# Side-chain swaps in a minibinder for a STAS domain protein

The target is a STAS domain-containing protein from Burkholderiales.

Target sequence: MVLQDQELNLRNAVSVSEAGLRAIHAGDDIIDMTALESVDSSAVAVMLAWQRRAQATNRKLRFVGVSSSLFSLISLYGLTDFFHLSASIQAERH

Starting binder sequence: NPFTVKDAIAELKEVLKIVLDNDLTEKEVRKLINGLIKAIEKGIKEEKDPDGIKELKTIKVISESLRELAADTARKAAAAN

A model of the two together, with the target as the first chain:
């Protein structure tokens, strides 16, 4: 699933969470977060909700395009080992 | 002494360390994380800053999700034995 939202915060966390839960239910195992420019700690809560859905069905979920600011929030909570994270990629270079 | 956002984050990290470093049962996981959640709930009642209240509520949701994830992991580990 590719998130189209540029913000993930308390005001839209429920809506974004439900969209991701539906995508995971439909068989998606990749969440592309590249479009996110502004996050608060509710973004971490949303990622955990998605991780719970995937774990309940024995599926591995990957989060790609995770910005440095979102990675810092995840690290602040000590949760880096709970998620399969890929950093924002400058790696389109050959 | 008030239980602030900073206290909640520090306590969450300590609880996660205990859960990750030990083979806790589901009951032990729930008891440990429920203790954290109760401390956060007390902090919410005492906090006067609306932004602090919002952040504490978010950390509570994070802790509840972690409780269920860690409890599920512990339950599955017990079933494998």
């Amino acid at each position: 699933m590719v998130l189209q939202d540029q913000e993930l915060n308390l005001r839209n966390a429920v809506s974004v969470s439900e969209a991701g839960l539906r995508a995971i239910h439909a068989g998606d195992d990749i969440i592309d977060m590249t479009a996110l420019e502004s996050v608060d700690s509710s973004a971490v809560a949303v990622m955990l909700a998605w991780q719970r859905r995937a774990q309940a069905t024995n599926r591995k979920l990957r989060f790609v395009g995770v910005s440095s600011s979102l990675f810092s929030l995840i690290s602040l909570y000590g949760l880096t080992d709970f998620f399969h994270l890929s950093a924002s990629i400058q790696a389109e270079r050959h | 002494n008030p239980f602030t956002v900073k206290d909640a984050i520090a306590e969450l990290k300590e609880v996660l360390k205990i859960v990750l470093d030990n083979d806790l049962t589901e009951k032990e996981v729930r008891k440990l994380i429920n203790g954290l959640i109760k401390a956060i709930e007390k902090g919410i009642k005492e906090e006067k800053d609306p932004d602090g209240i919002k952040e504490l509520k978010t950390i509570k949701v994070i802790s509840e999700s972690l409780r269920e994830l860690a409890a599920d992991t512990a339950r599955k580990a017990a079933a494998a034995n």

All structures and outcomes below are computed predictions rather than measurements, and real binding may differ.

## Round 1: I62T

What happens when Ile62, in the binder's third helix, becomes threonine?

Result: The variant underperforms in silico, so the starting design remains the baseline. Ile62 rests against the target's Val44, Ala45, Leu48 and Tyr77, a largely hydrophobic patch. A smaller, polar threonine probably covers it poorly, although the variant's placement is too uncertain to assign contacts.

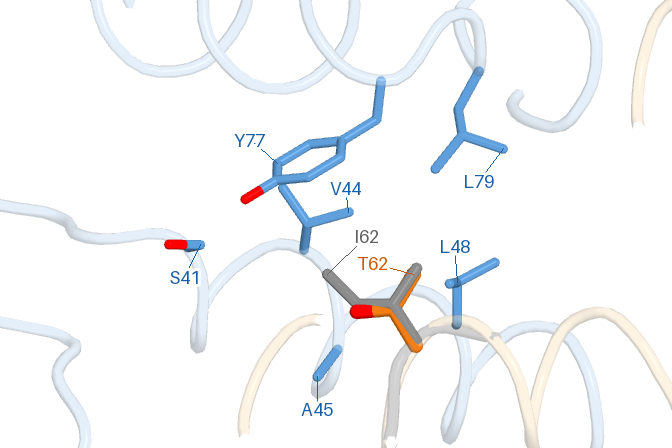
I62T laid onto the earlier design's pose, with the old side chain in gray, the new one in orange and target residues including Val44, Leu48 and Tyr77 in blue. In every panel, a dashed line is a polar contact in that particular model; the discussion ignores those that don't recur across predictions.

## Round 2: L20K

How does lysine compare with Leu20 in the binder's first helix?

Result: The swap is predicted to boost binding, and L20K joins the baseline. Leucine lies against the target's Phe82, whereas lysine forms a salt bridge with neighboring Asp81. The benefit could come from placing a water-friendly side chain beside a charged surface, and need not depend on the bridge itself.

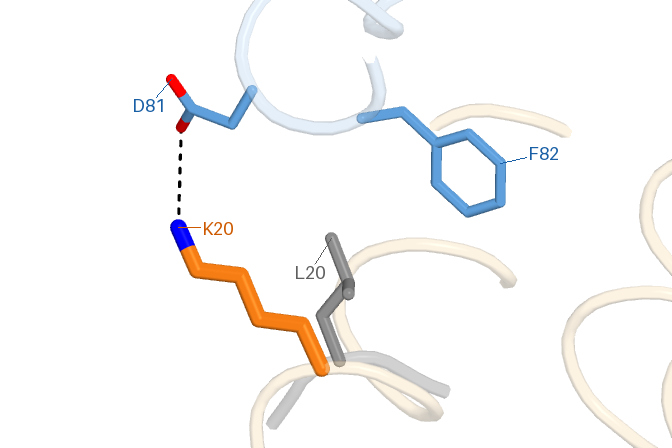
L20K beside the target's Asp81 and Phe82.

## Round 3: S65W

What does tryptophan do in place of the binder's Ser65, in helix 3?

Result: The predicted effect is strongly negative, and serine stays. Ser65 sits against the target's Leu48, while the tryptophan variant has no reliably modelled position on the target. A plausible reading is that the helices approach too closely here to admit a bulky indole ring.

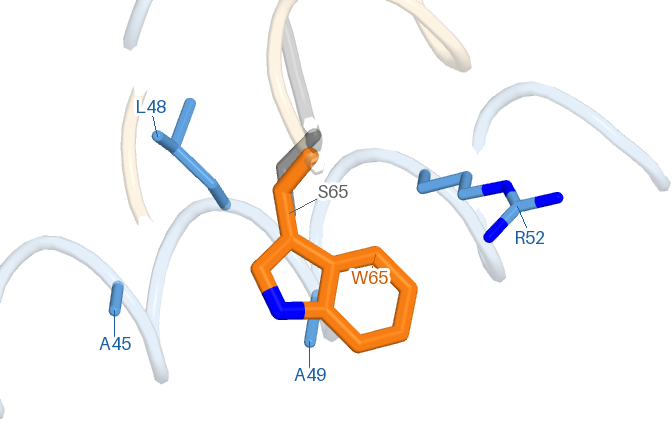
S65W with the target's Ala45, Leu48, Ala49 and Arg52.

## Round 4: L69I

Does it matter whether binder position 69, in helix 3, holds leucine or isoleucine?

Result: Isoleucine outperforms leucine in silico by a wide margin and is carried forward. Both touch the target's Gln51, Arg52 and Phe82 and make a backbone hydrogen bond to its Gln55, but only leucine also packs against Gln55. That difference hardly explains the gain. Isoleucine branches nearer the backbone and may simply fit the space better.

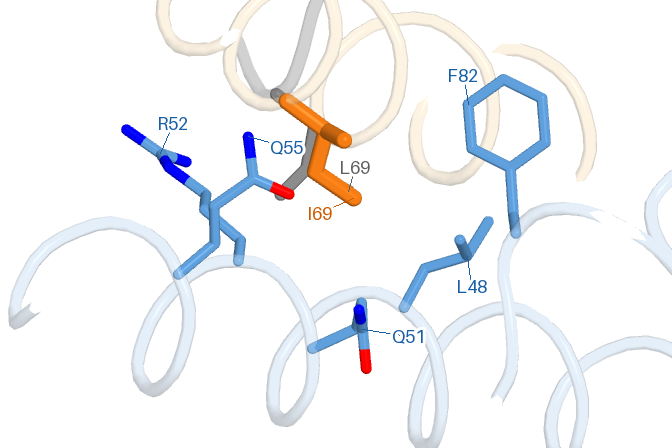
L69I among the target's Leu48, Gln51, Arg52, Gln55 and Phe82.

## Round 5: D72S

What follows from replacing Asp72, a turn farther along the binder's helix 3, with serine?

Result: This is predicted to diminish binding sharply, so the baseline keeps aspartate. Asp72 hydrogen-bonds to the target's Gln55, which serine only grazes. The shorter side chain probably cannot reach far enough to replace the carboxylate as a partner for that amide.

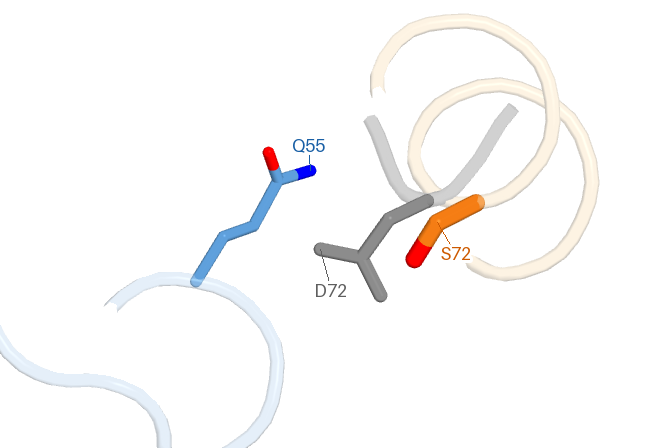
D72S next to the target's Gln55.

## Round 6: L16A

How does the design fare with alanine at Leu16, in the binder's first helix?

Result: The swap is predicted to stabilize the complex and enters the baseline. Leu16 packs against the target's Leu79 and Phe82, whereas alanine only skims that region. The binder's Val19 and Lys20 now settle against Phe82, with Lys20 also leaning on the target's Asp81.

Meanwhile, the binder's Lys13 loses a hydrogen bond to the target's Leu76 backbone, and binder residues Leu66 and Ile69 part from the target's Leu48 and Phe82, respectively. Removing bulk may let helix 1 reseat in a way that outweighs those losses.

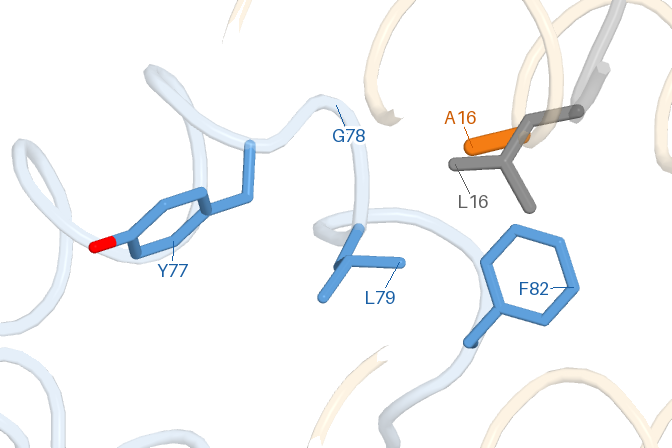
L16A facing the target's Tyr77, Gly78, Leu79 and Phe82.

## Round 7: K54L and I62L

What if Lys54 and Ile62, both in the binder's third helix, become leucine together?

Result: The pair underperforms badly in silico, and neither swap is kept. Binder position 54 still touches the target's Leu10, and position 62 still meets its Val44, Ala45, Leu48 and Tyr77. The unchanged partners offer no explanation, and this round cannot separate the two swaps.

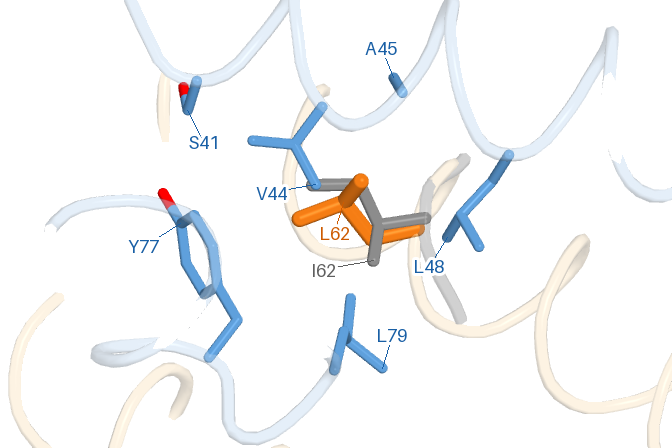
I62L against target residues including Val44, Ala45, Leu48 and Tyr77.

## Round 8: K54V

What is the effect of changing only the binder's Lys54, this time to valine?

Result: Predicted binding is essentially unchanged, and lysine stays. Lys54 rests on Leu10 in a target loop, which valine scarcely reaches, so this contact seems dispensable. That casts some suspicion on I62L in the previous round, although valine is not a direct test of leucine.

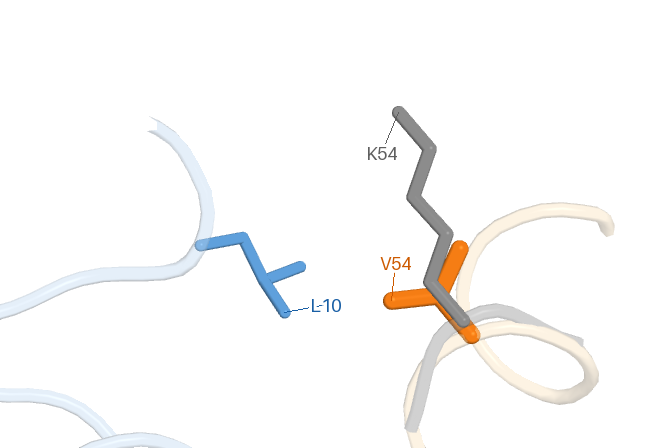
K54V near the target's Leu10.

## Round 9: T58R

How does arginine perform in place of Thr58, in the binder's helix 3?

Result: The predicted effect is negative, leaving the baseline as it is. Threonine touches the target's Ser41 and Ser42, but arginine keeps only Ser41. The binder's Lys54 also leaves the target's Leu10, while its Ile69 picks up the target's Leu48. A long, charged side chain may disturb the close approach that compact threonine allows.

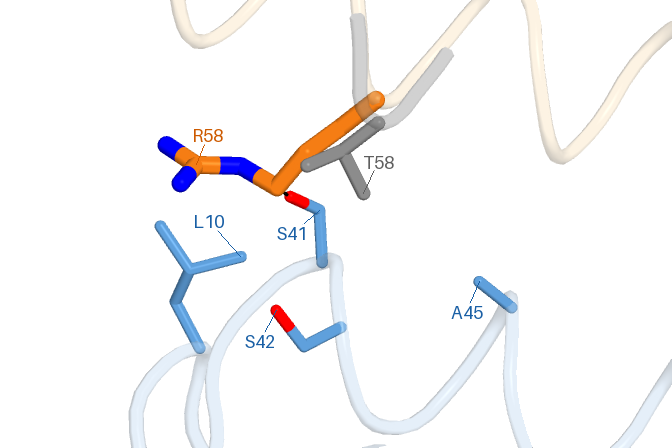
T58R with the target's Leu10, Ser41, Ser42 and Ala45.

## Round 10: I9T and I62M

What comes of pairing threonine at the binder's Ile9, in helix 1, with methionine at Ile62, in helix 3?

Result: Together they outperform the baseline in silico, and both are adopted. Thr9 keeps isoleucine's contacts with the target's Leu76 and Tyr77. Met62 still covers the target's Val44, Ala45, Leu48 and Tyr77 and extends to Ser41. Flexible, nonpolar methionine may follow this surface more closely, but neither swap can be credited alone.

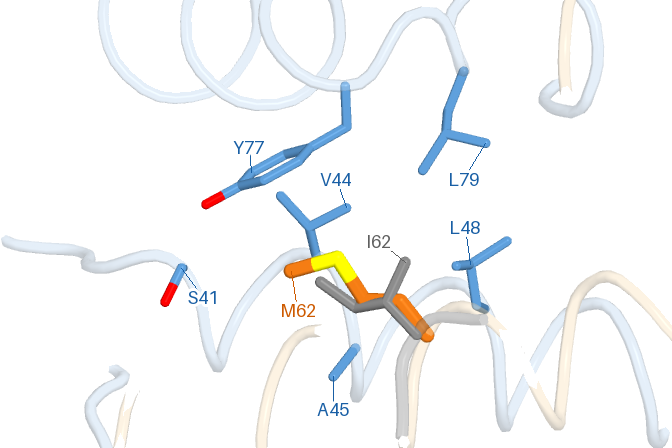
I62M amid target residues including Ser41, Val44, Leu48 and Tyr77.

## Round 11: E68W

What happens when the binder's Glu68, in helix 3, becomes tryptophan?

Result: The predicted effect is neutral, and the swap is set aside. Glutamate lies along the target's Arg52, while tryptophan also spreads over Gln55 and Ala56. There appears to be room for a large ring here, but covering more surface brings no evident reward.

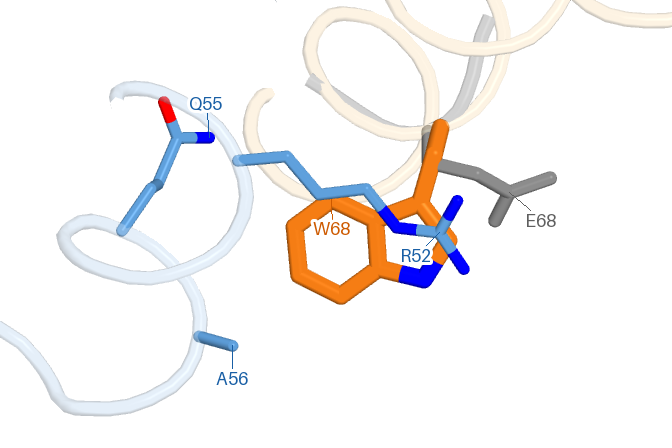
E68W beside the target's Arg52, Gln55 and Ala56.

## Round 12: E68D

And if the binder's Glu68 becomes aspartate?

Result: The variant runs level with the baseline in silico, so Glu68 remains. Aspartate stays against the target's Arg52 and adds a salt bridge to it. The binder's Lys20 also trades its hydrogen bond to the target's Asp81 backbone for a salt bridge with that residue. Such charge pairs may only just repay the cost of displacing water.

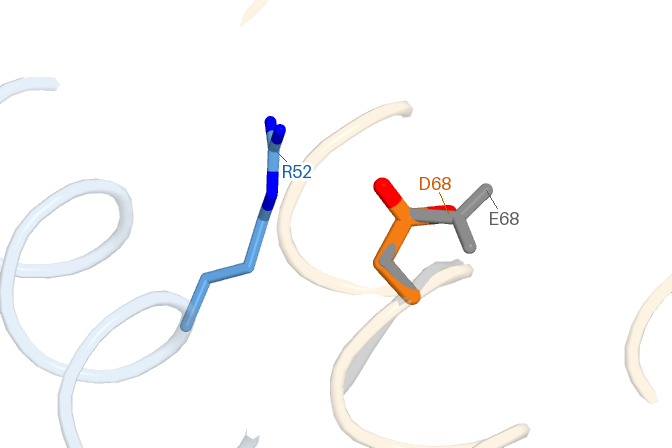
E68D next to the target's Arg52.

## Round 13: V61L and K76N

How does the binder respond to leucine at Val61 and asparagine at Lys76, both in helix 3?

Result: Predicted binding hardly moves, and neither swap is carried forward. Either residue at position 61 merely brushes the target's Ala45. Lys76 hydrogen-bonds to the target's Asn58 and Gln55 backbone, whereas Asn76 finds no lasting partner. Those bonds seem to contribute little, unless V61L offsets their loss.

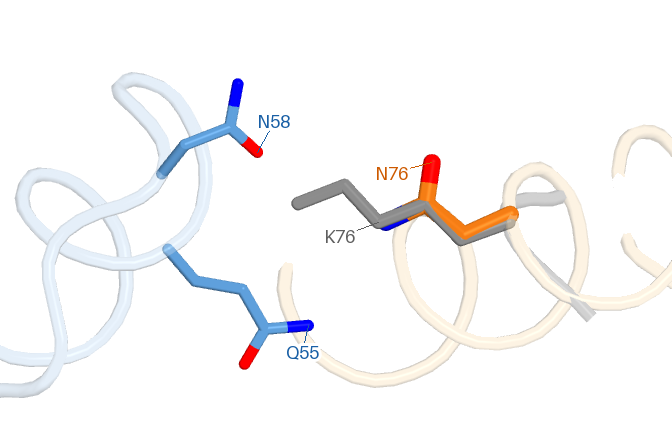
K76N with the target's Gln55 and Asn58.

## Round 14: V61T

What does threonine alone do at the binder's Val61?

Result: No appreciable change is predicted, and valine stays. Like valine, threonine has only glancing contact with the target's Ala45, which may be why its polarity is tolerated. The binder's Lys20 loses its hydrogen bond to the target's Asp81 backbone at no apparent cost.

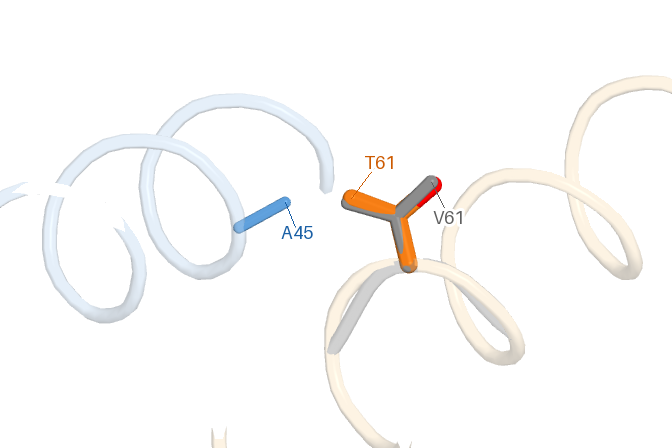
V61T near the target's Ala45.

## Round 15: K13R

How does arginine compare with Lys13 in the binder's first helix?

Result: The two perform alike in silico, so lysine is retained. Lys13 lies against the target's Tyr77 and Gly78. Arginine keeps Tyr77 and hydrogen-bonds to the target backbone at Ser75 and Leu76. These bonds may simply replace ones that the same groups would make with water.

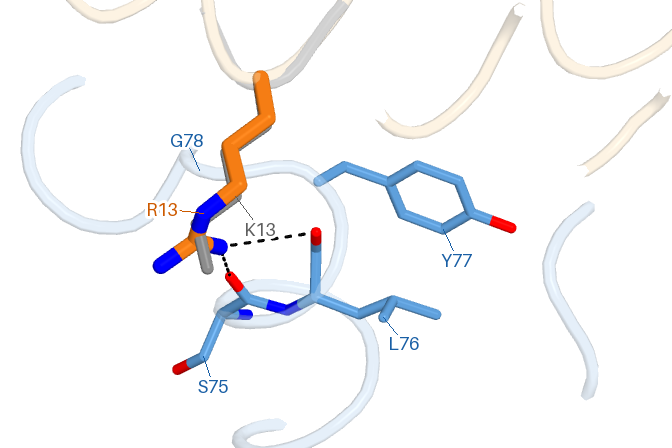
K13R alongside the target's Ser75, Leu76, Tyr77 and Gly78.

## Round 16: K20R

What about the same exchange at the binder's Lys20?

Result: The predicted effect is negligible, and the baseline stands. Both side chains pack against the target's Asp81 and Phe82. Lysine hydrogen-bonds to the Asp81 backbone, while arginine forms a salt bridge with its carboxylate, and the two arrangements appear interchangeable.

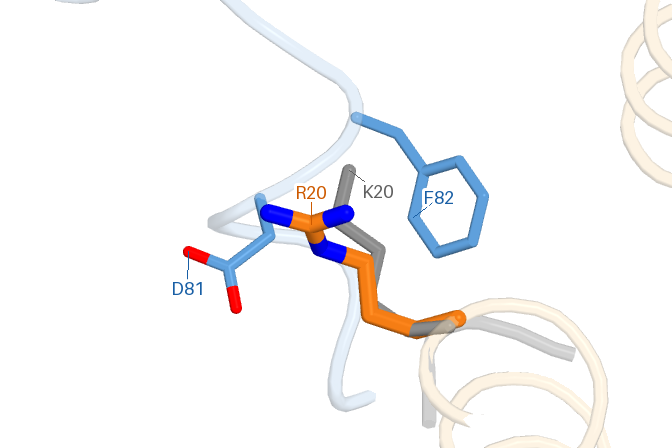
K20R beside the target's Asp81 and Phe82.

## Round 17: M62Y

What follows when tyrosine replaces Met62 in the binder's third helix?

Result: The swap is predicted to destabilize the complex severely, so methionine stays. Tyrosine meets the same target residues and adds a hydrogen bond to the backbone of the target's Ser41. However, the binder's Glu55 loses its hydrogen bond to that serine, and its Thr58 lifts off the target's Ser41 and Ser42. The rigid ring probably wedges this stretch of helix away.

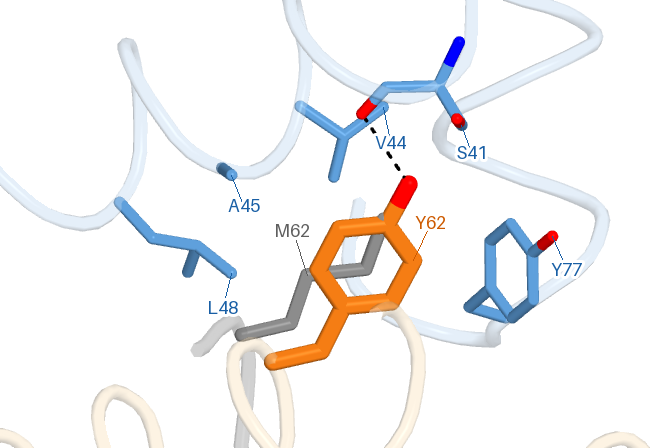
M62Y among the target's Ser41, Val44, Ala45, Leu48 and Tyr77.

## Round 18: K20E

What happens when glutamate reverses the charge of the binder's Lys20?

Result: Predicted binding is about the same, and lysine is kept. Glutamate still touches the target's Asp81, bringing like charges together, and gives up both the backbone hydrogen bond and the contact with the target's Phe82. This tolerance suggests that the gain in round 2 owes more to polarity than to positive charge, though the baseline has changed since then.

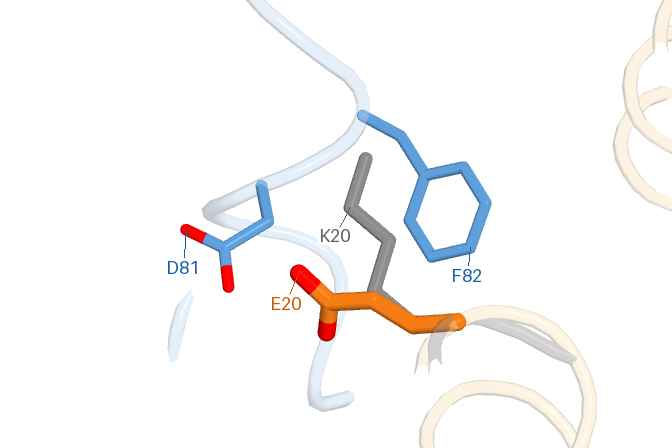
K20E with the target's Asp81 and Phe82.

## The design with I9T, L16A, L20K, I62M and L69I

The best design overall is the baseline from round 10, which carries these five swaps and far outperforms the starting design in silico.

Final binder sequence: NPFTVKDATAELKEVAKIVKDNDLTEKEVRKLINGLIKAIEKGIKEEKDPDGIKELKTIKVMSESLREIAADTARKAAAAN

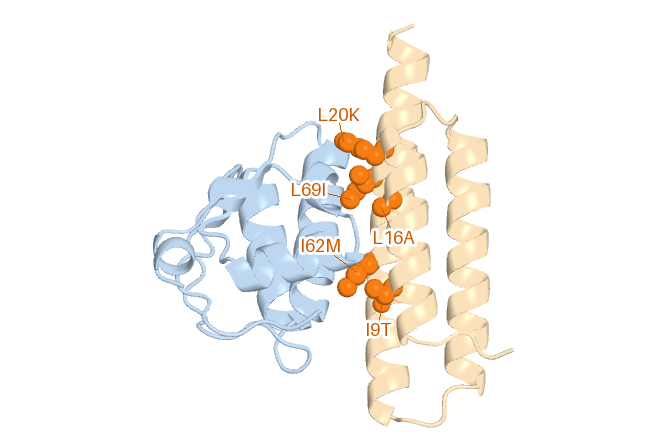
The whole final complex, with the target in pale blue, the binder in pale orange and side chains that differ from the start as orange spheres.

## What this target wants from a binder

The predictions favor well-fitted nonpolar side chains along binder helix 3. Position 62 covers the target's Val44, Ala45, Leu48 and Tyr77 and does best with methionine, tested only together with Thr9. Position 69 strongly prefers isoleucine to leucine beside the target's Gln51 and Arg52. Among the polar contacts tested, the hydrogen bond from the binder's Asp72 to the target's Gln55 appears to matter most.

On helix 1, the predictions favor a small alanine at 16 and a hydrophilic residue of either charge at 20, near the target's Asp81 and Phe82. Binder positions 13, 61 and 68 tolerate the swaps tried, and extra hydrogen bonds or salt bridges at 13 and 68 bring no predicted gain.

The predictions argue against bulky side chains at binder positions 58 and 65, against shortening Asp72 to serine, and against threonine or tyrosine at 62 or leucines at both 54 and 62. Fit appears to count for more here than added contact.